Target, NADH-quinone oxidoreductase from the FCB group: MIDGIKEQKDPNFYIDDIKERFGEKILDTAHPRQSRIYILVDKKDAPEIVKYIFYEYAGRHSISSGVDTPDGVEILYHMALDNQRDIFINVKTLVPREDFRIESIGKDIPAFEWIEREIHELFGVEFVGHPDIRHLLLADDWPEGKYPMRKDFRKDF

Starting minibinder: MNFKEIFPNVVKQREIFVNGKLYYKLYYYDPDGTLRTIILSFDDDGYPRRHHHGDDDDYEFILLQ

Here is the predicted structure of the unmutated complex.
Amino acid sequence: MIDGIKEQKDPNFYIDDIKERFGEKILDTAHPRQSRIYILVDKKDAPEIVKYIFYEYAGRHSISSGVDTPDGVEILYHMALDNQRDIFINVKTLVPREDFRIESIGKDIPAFEWIEREIHELFGVEFVGHPDIRHLLLADDWPEGKYPMRKDFRKDF
Amino acid sequence: MNFKEIFPNVVKQREIFVNGKLYYKLYYYDPDGTLRTIILSFDDDGYPRRHHHGDDDDYEFILLQ
Repeated sequence: MIDGIKEQKDPNFYIDDIKERFGEKILDTAHPRQSRIYILVDKKDAPEIVKYIFYEYAGRHSISSGVDTPDGVEILYHMALDNQRDIFINVKTLVPREDFRIESIGKDIPAFEWIEREIHELFGVEFVGHPDIRHLLLADDWPEGKYPMRKDFRKDF
Repeated sequence: MNFKEIFPNVVKQREIFVNGKLYYKLYYYDPDGTLRTIILSFDDDGYPRRHHHGDDDDYEFILLQ
């Protein structure tokens, strides 16, 4: 199919387009499996790149993942390209411990609002500009500064 | 693992094994009364990992790994 949206595309098509558009903001790329693309970016660039995938590729926010590491919280935004037969573009970034915040995507795109609340509540990442940071899973009287998915968490209260 | 002590809104828990790795699917009601899910797993070094599903089921989440 010549218009491109009805034919299966090579993962390298998307990698090449993103590298051309964002240049040195793309720190690394990989596609460890057919139809799975990973893109590593600095946290200051991750919201812009996720929004690009959302608007320009008509990507859907499928899932987000958070992982506590010694250096901070890794966030993966798993974006599904439904019109491209099972292609996922995964934008990966690290929110470093010493500057534990990232610009909210949910302030601009409602599909991200919920997962940002979950990541904040579970790991403690601040999503700058997020419209509604109230507790979702944790008790209303949950103590500030206690984040249950962090490796150093101890329930001592 | 009993997540209800930490997450009082969780109403159901399932354990899912894929290729020997354990995942916990938790079901909870949000403040609007909508049933939602979250999937937790631990890395090989014991670090927890959080996923929020959108339109995909837990099969799609696990395959993203």

All structures and changes in binding here are predicted, not measured.

## Mutant 1

Under I6->E, F7->K and L63->R, predicted affinity drops sharply. The mutant cannot be placed reliably. In the parent, loop residue I6 rests on target W142 and P148, and F7 on target L122, L137, L138 and P148. Charges probably suit this nonpolar patch poorly. Helix residue L63 only grazes target R33.

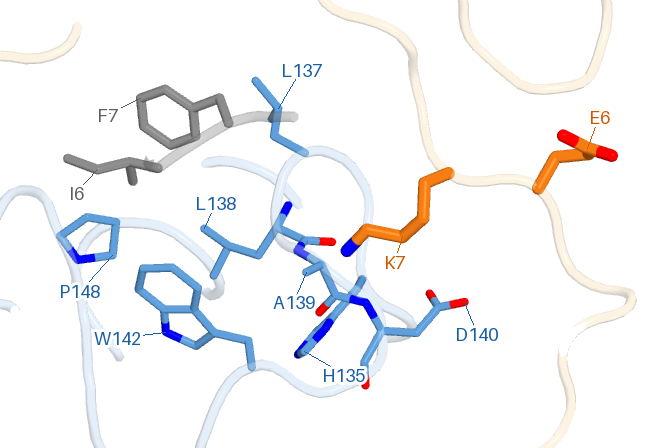
I6->E and F7->K overlaid on the parent's pose near target L137, W142 and P148, with old side chains gray, new ones orange and target residues blue. In every panel, a dashed line is a polar contact in that particular model; the text counts only contacts that most of the models share.

## Mutant 2

The F7->W, D45->F, D56->Q variant is predicted to bind much more weakly. Its pose is uncertain. Tryptophan may be too bulky for the F7 site, and glutamine cannot keep helix residue D56's salt bridge to target R60. Loop residue D45 merely brushes target K151 in the parent.

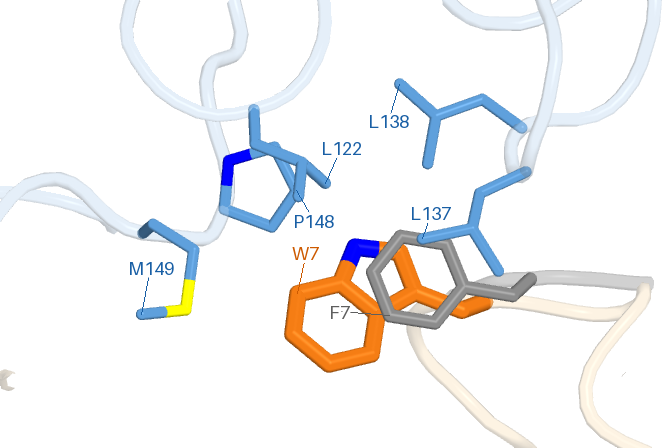
F7->W beside target L122, L137, L138 and P148.

## Mutant 3

Grafting F7->K, Y28->W and Y47->L onto the parent greatly loosens its modelled grip. No dependable pose emerges. Besides the charge at position 7, the second strand loses Y28, which hydrogen-bonds to target W114 and E118, and the fourth loses Y47's ring against target K151. Any of these could matter.

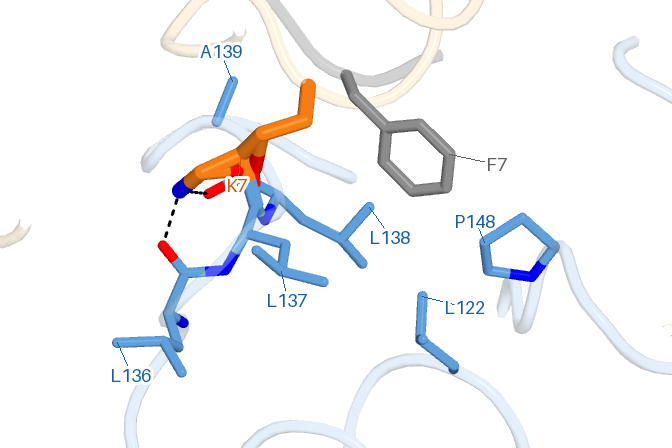
F7->K beside target L122, L137, L138 and P148.

## Mutant 4

With F7->R, R36->Y and D55->E in place, computed binding is far weaker. Placement is unreliable, plausibly because a charge again faces the target's leucines. In the parent, third-strand R36 leans on target W114, while loop residue D55 hardly reaches the target.

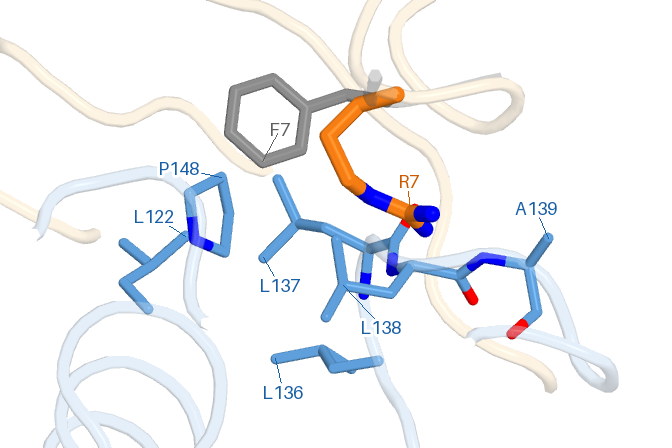
F7->R overlaid on the parent's pose near target L122, L137 and P148.

## Mutant 5

Under D30->T, D56->E and L63->A, predicted affinity holds about steady, and the parent stays. On the second strand, T30 meets target W114 as aspartate does. A63 makes no lasting contact, and E56 gives up the bonds to target R60 and S62, suggesting that these are dispensable.

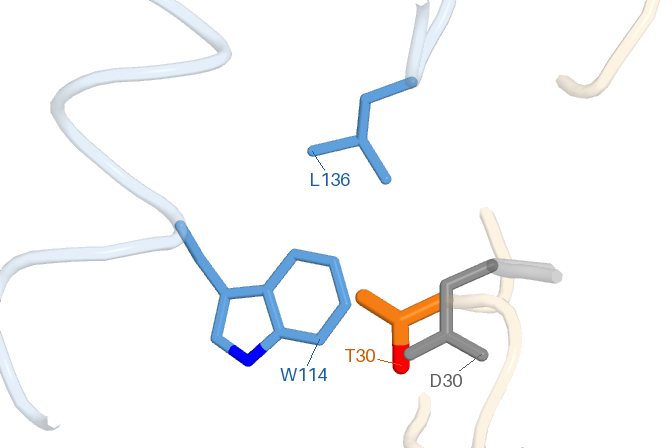
D30->T beside target W114 and L136.

## Mutant 6

All told, the I6->D, F7->L, P48->D variant is expected to bind far more weakly. Its position is unresolved. Leucine keeps position 7 nonpolar but smaller, while aspartates replace residues lying against target W142, P148 and M149. The likely cost is lost hydrophobic contact.

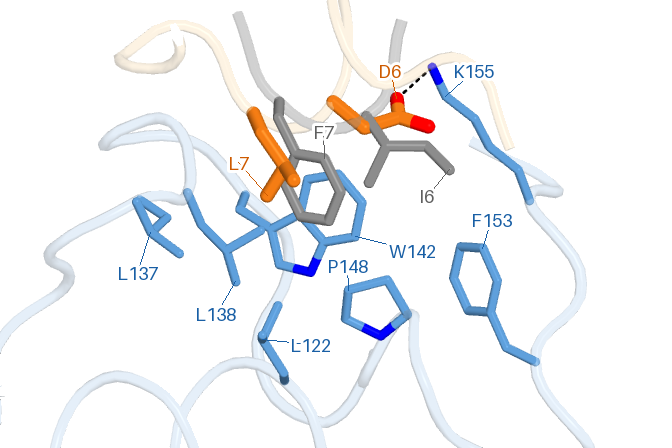
I6->D and F7->L near target L137, W142 and P148.

## Mutant 7

Introducing P8->L, F61->S and L64->Y loosens the predicted grip. The parent sets loop residue P8 against target A139, and helix residues F61 and L64 against target I63 and R36, respectively. Serine removes a large nonpolar surface, but without a trustworthy pose the cause stays open.

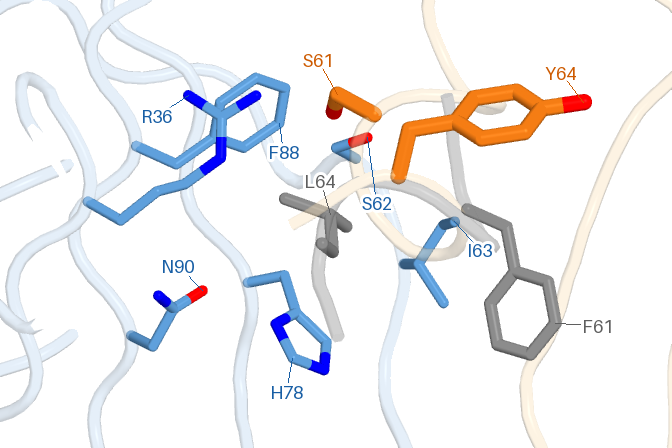
F61->S and L64->Y overlaid on the parent's pose near target R36, I63 and F88.

## Mutant 8

With T34->E, R50->Y and H52->S in place, predicted binding is far stronger, and this mutant becomes the parent. On the fourth strand, Y50 trades arginine's salt bridge with target E118 for a hydrogen bond. It keeps the backbone pairing with target G66 and contact with L122 and F123, and adds S65 and I119. An aromatic ring with a polar tip seems well matched to this mixed site.

Where H52 only skims the surface, the smaller S52 pairs with the backbone of target S64 and touches I115. Binder P48 also pairs with target D68, so the strand lies more fully along the target's. Position 34 has no lasting contact either way. The gain belongs to the set, as no substitution is tested alone.

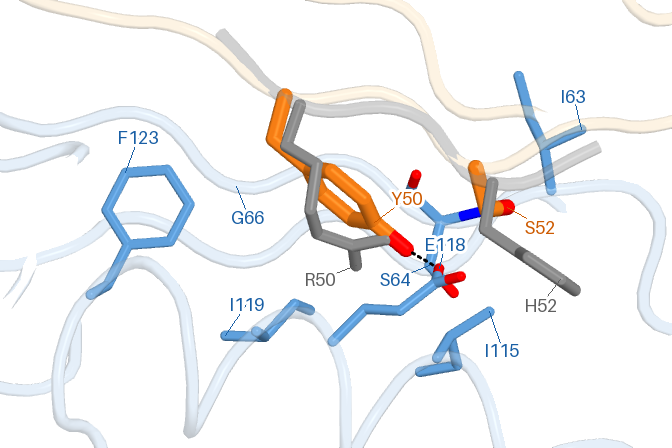
R50->Y and H52->S among target S64, G66, E118, I119 and F123.

## Mutant 9

Under V18->H, P48->G and R49->K, computed affinity goes up, and all three carry forward. G48 gives up proline's side-chain contacts but adds backbone bonding with target M149 to that with D68. Unlike proline, glycine has a backbone NH to donate, which may explain this. K49 touches target V67 as arginine does, and first-strand position 18 stays off the interface. Binder F42 and D45 gain contacts with target M149 and K151, respectively.

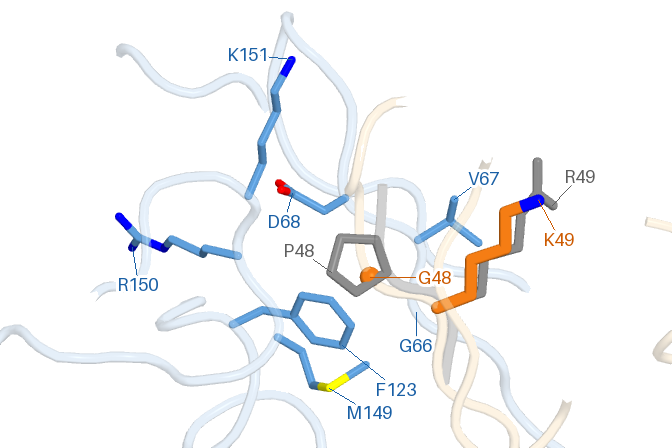
P48->G and R49->K near target V67, D68 and M149.

## Mutant 10

The G48->P, K49->H, S52->L variant is predicted to bind much more weakly. Restoring proline removes the backbone bond to target M149, and binder F42 loses that residue too. H49 still meets target V67. L52 keeps the pairing with target S64 but lacks serine's additional hydrogen bond. Lost hydrogen bonding along this strand is a plausible cause.

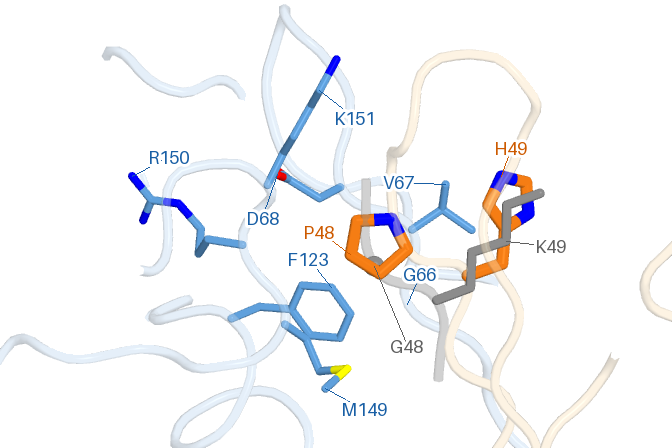
G48->P and K49->H near target V67, D68 and M149.

## Mutant 11

Grafting E5->R, F42->A and Y50->F onto the parent weakens its modelled hold. F50 keeps most of tyrosine's contacts but, lacking the hydroxyl, cannot hydrogen-bond to target E118. On the third strand, A42 no longer reaches target M149. Either loss could contribute, while loop position 5 has little contact before or after.

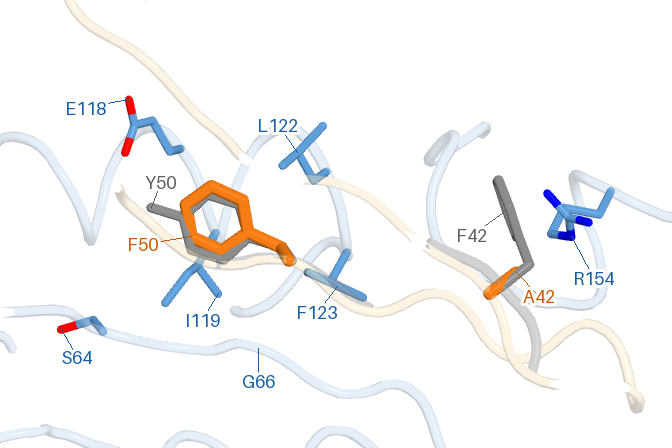
Y50->F and F42->A near target E118, F123 and R154.

## Mutant 12

With D30->T, H51->Y and F61->Y in place, expected binding is stronger, making this the new parent. F61 lies against target I63, H78 and F88, whereas Y61 keeps F88 and hydrogen-bonds to target S35, R36 and the backbone of D86. Its hydroxyl probably helps anchor the helix at this polar edge, and binder D58 gains a salt bridge to target R60. T30 stays on target W114, and Y51 loses histidine's hydrogen bond to target S65, so neither offers an obvious explanation.

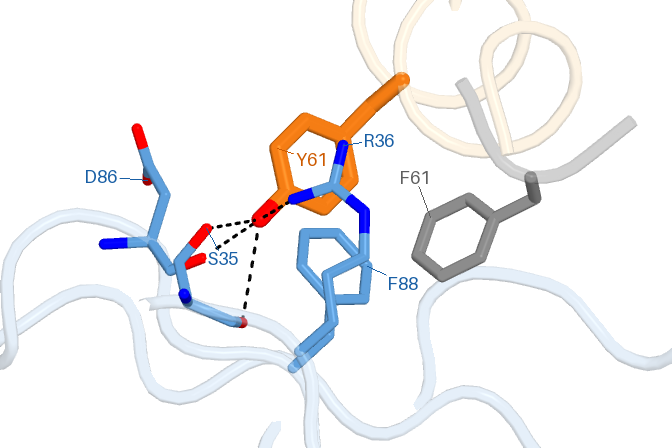
F61->Y near target S35, R36, D86 and F88, with the old binder overlaid on the new pose.

## Mutant 13

Under R36->G, L40->Y and L64->E, predicted affinity falls steeply. Glycine removes binder R36's contact with target W114 and its salt bridge to E118, and may also destabilize the strand. Y40 meets target M149 as leucine does. E64 forms salt bridges with target R33 and R36, apparently too little to compensate.

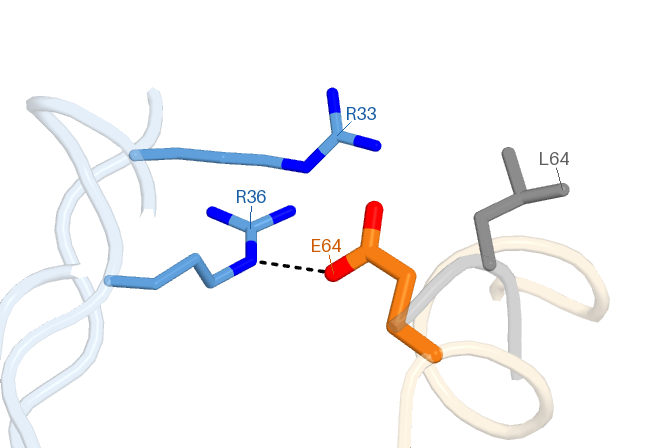
L64->E beside target R33 and R36.

## Mutant 14

Overall, the T30->Y, F42->Y, Y50->R variant is computed to bind far more weakly. R50 regains its salt bridge to target E118 but loses S65 and I119, consistent with a preference for tyrosine. Y30 also reaches target E118, possibly displacing binder R36, which loses both that residue and W114. Y42 stays on target M149 and adds a hydrogen bond to the P148 backbone.

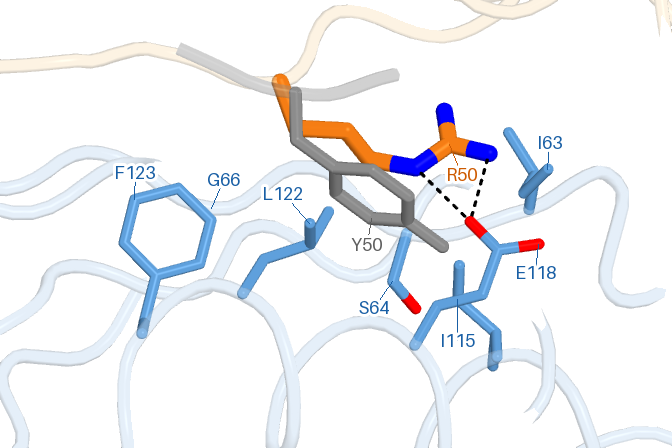
Y50->R among target G66, E118, L122 and F123.

## Mutant 15

Adding F7->Y, Y61->H and L64->Y to the parent loosens its predicted grip. Y7 retains all of phenylalanine's partners, and Y64 makes no lasting contact. The clearest loss is at H61, which still touches target F88 but drops the hydrogen bonds to S35, R36 and D86, perhaps because it is shorter.

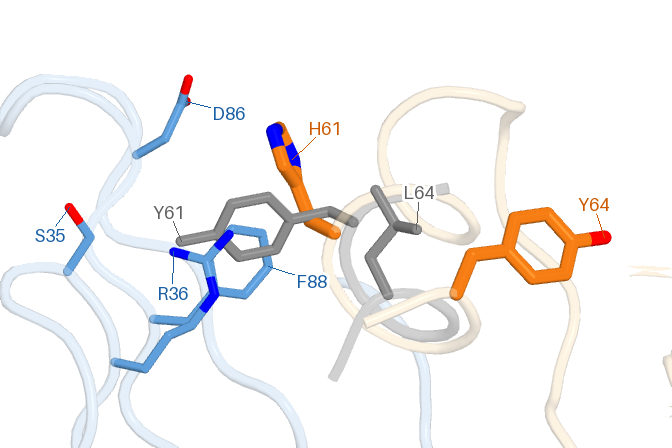
Y61->H and L64->Y near target S35, R36, D86 and F88.

## Mutant 16

With P31->S, G48->Y and Q65->D in place, modelled binding is weaker. Y48 lies against target M149, R150 and K151 but loses the backbone bonds to D68 and M149, suggesting that bulk disrupts the pairing. Loop residue S31 gives up proline's contacts with target W114 and L136. Terminal D65 turns a hydrogen bond with target R36 into a salt bridge, while binder Y61 loses part of its network.

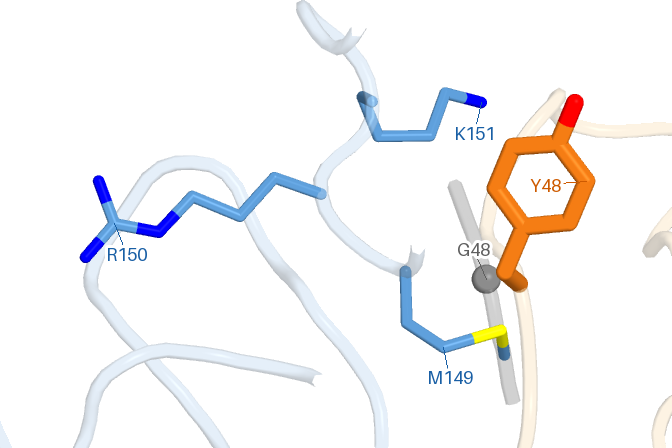
G48->Y beside target M149, R150 and K151.

## What the predictions favor

The best design is mutant 12, which also carries the substitutions of mutants 8 and 9. It has a confident modelled interface and is predicted to bind far more strongly than the start.

Final sequence: MNFKEIFPNVVKQREIFHNGKLYYKLYYYTPDGELRTIILSFDDDGYGKYYSHGDDDDYEYILLQ

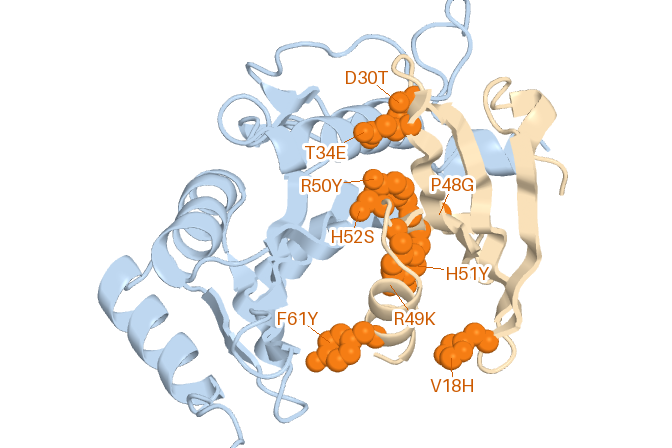
The final complex, with the target pale blue, the binder pale orange and side chains that differ from the start as orange spheres.

Because substitutions come in groups, the preferences at single positions are inferences. The predictions favor a binder strand paired with target S64, G66 and D68. Along it, glycine at 48 allows backbone bonding to target M149, and a small polar residue suits 52. Tyrosine at 50 covers target I119, L122 and F123 while hydrogen-bonding to E118.

Around that strand, they favor nonpolar I6 and F7 on the target patch formed by L137, L138, W142 and P148, and P31 and R36 against target W114. Binder Y28 and R36 give target E118 further partners, and F42 covers target M149. On the helix, Y61 offers a ring for target F88 and hydrogen bonds for the polar groups beside it.

The changes to avoid are charge at binder positions 6 and 7, proline or bulk at 48, and shorter side chains at 36, 42 and 61. New salt bridges do not rescue predicted binding in mutants that give up these contacts or Y50.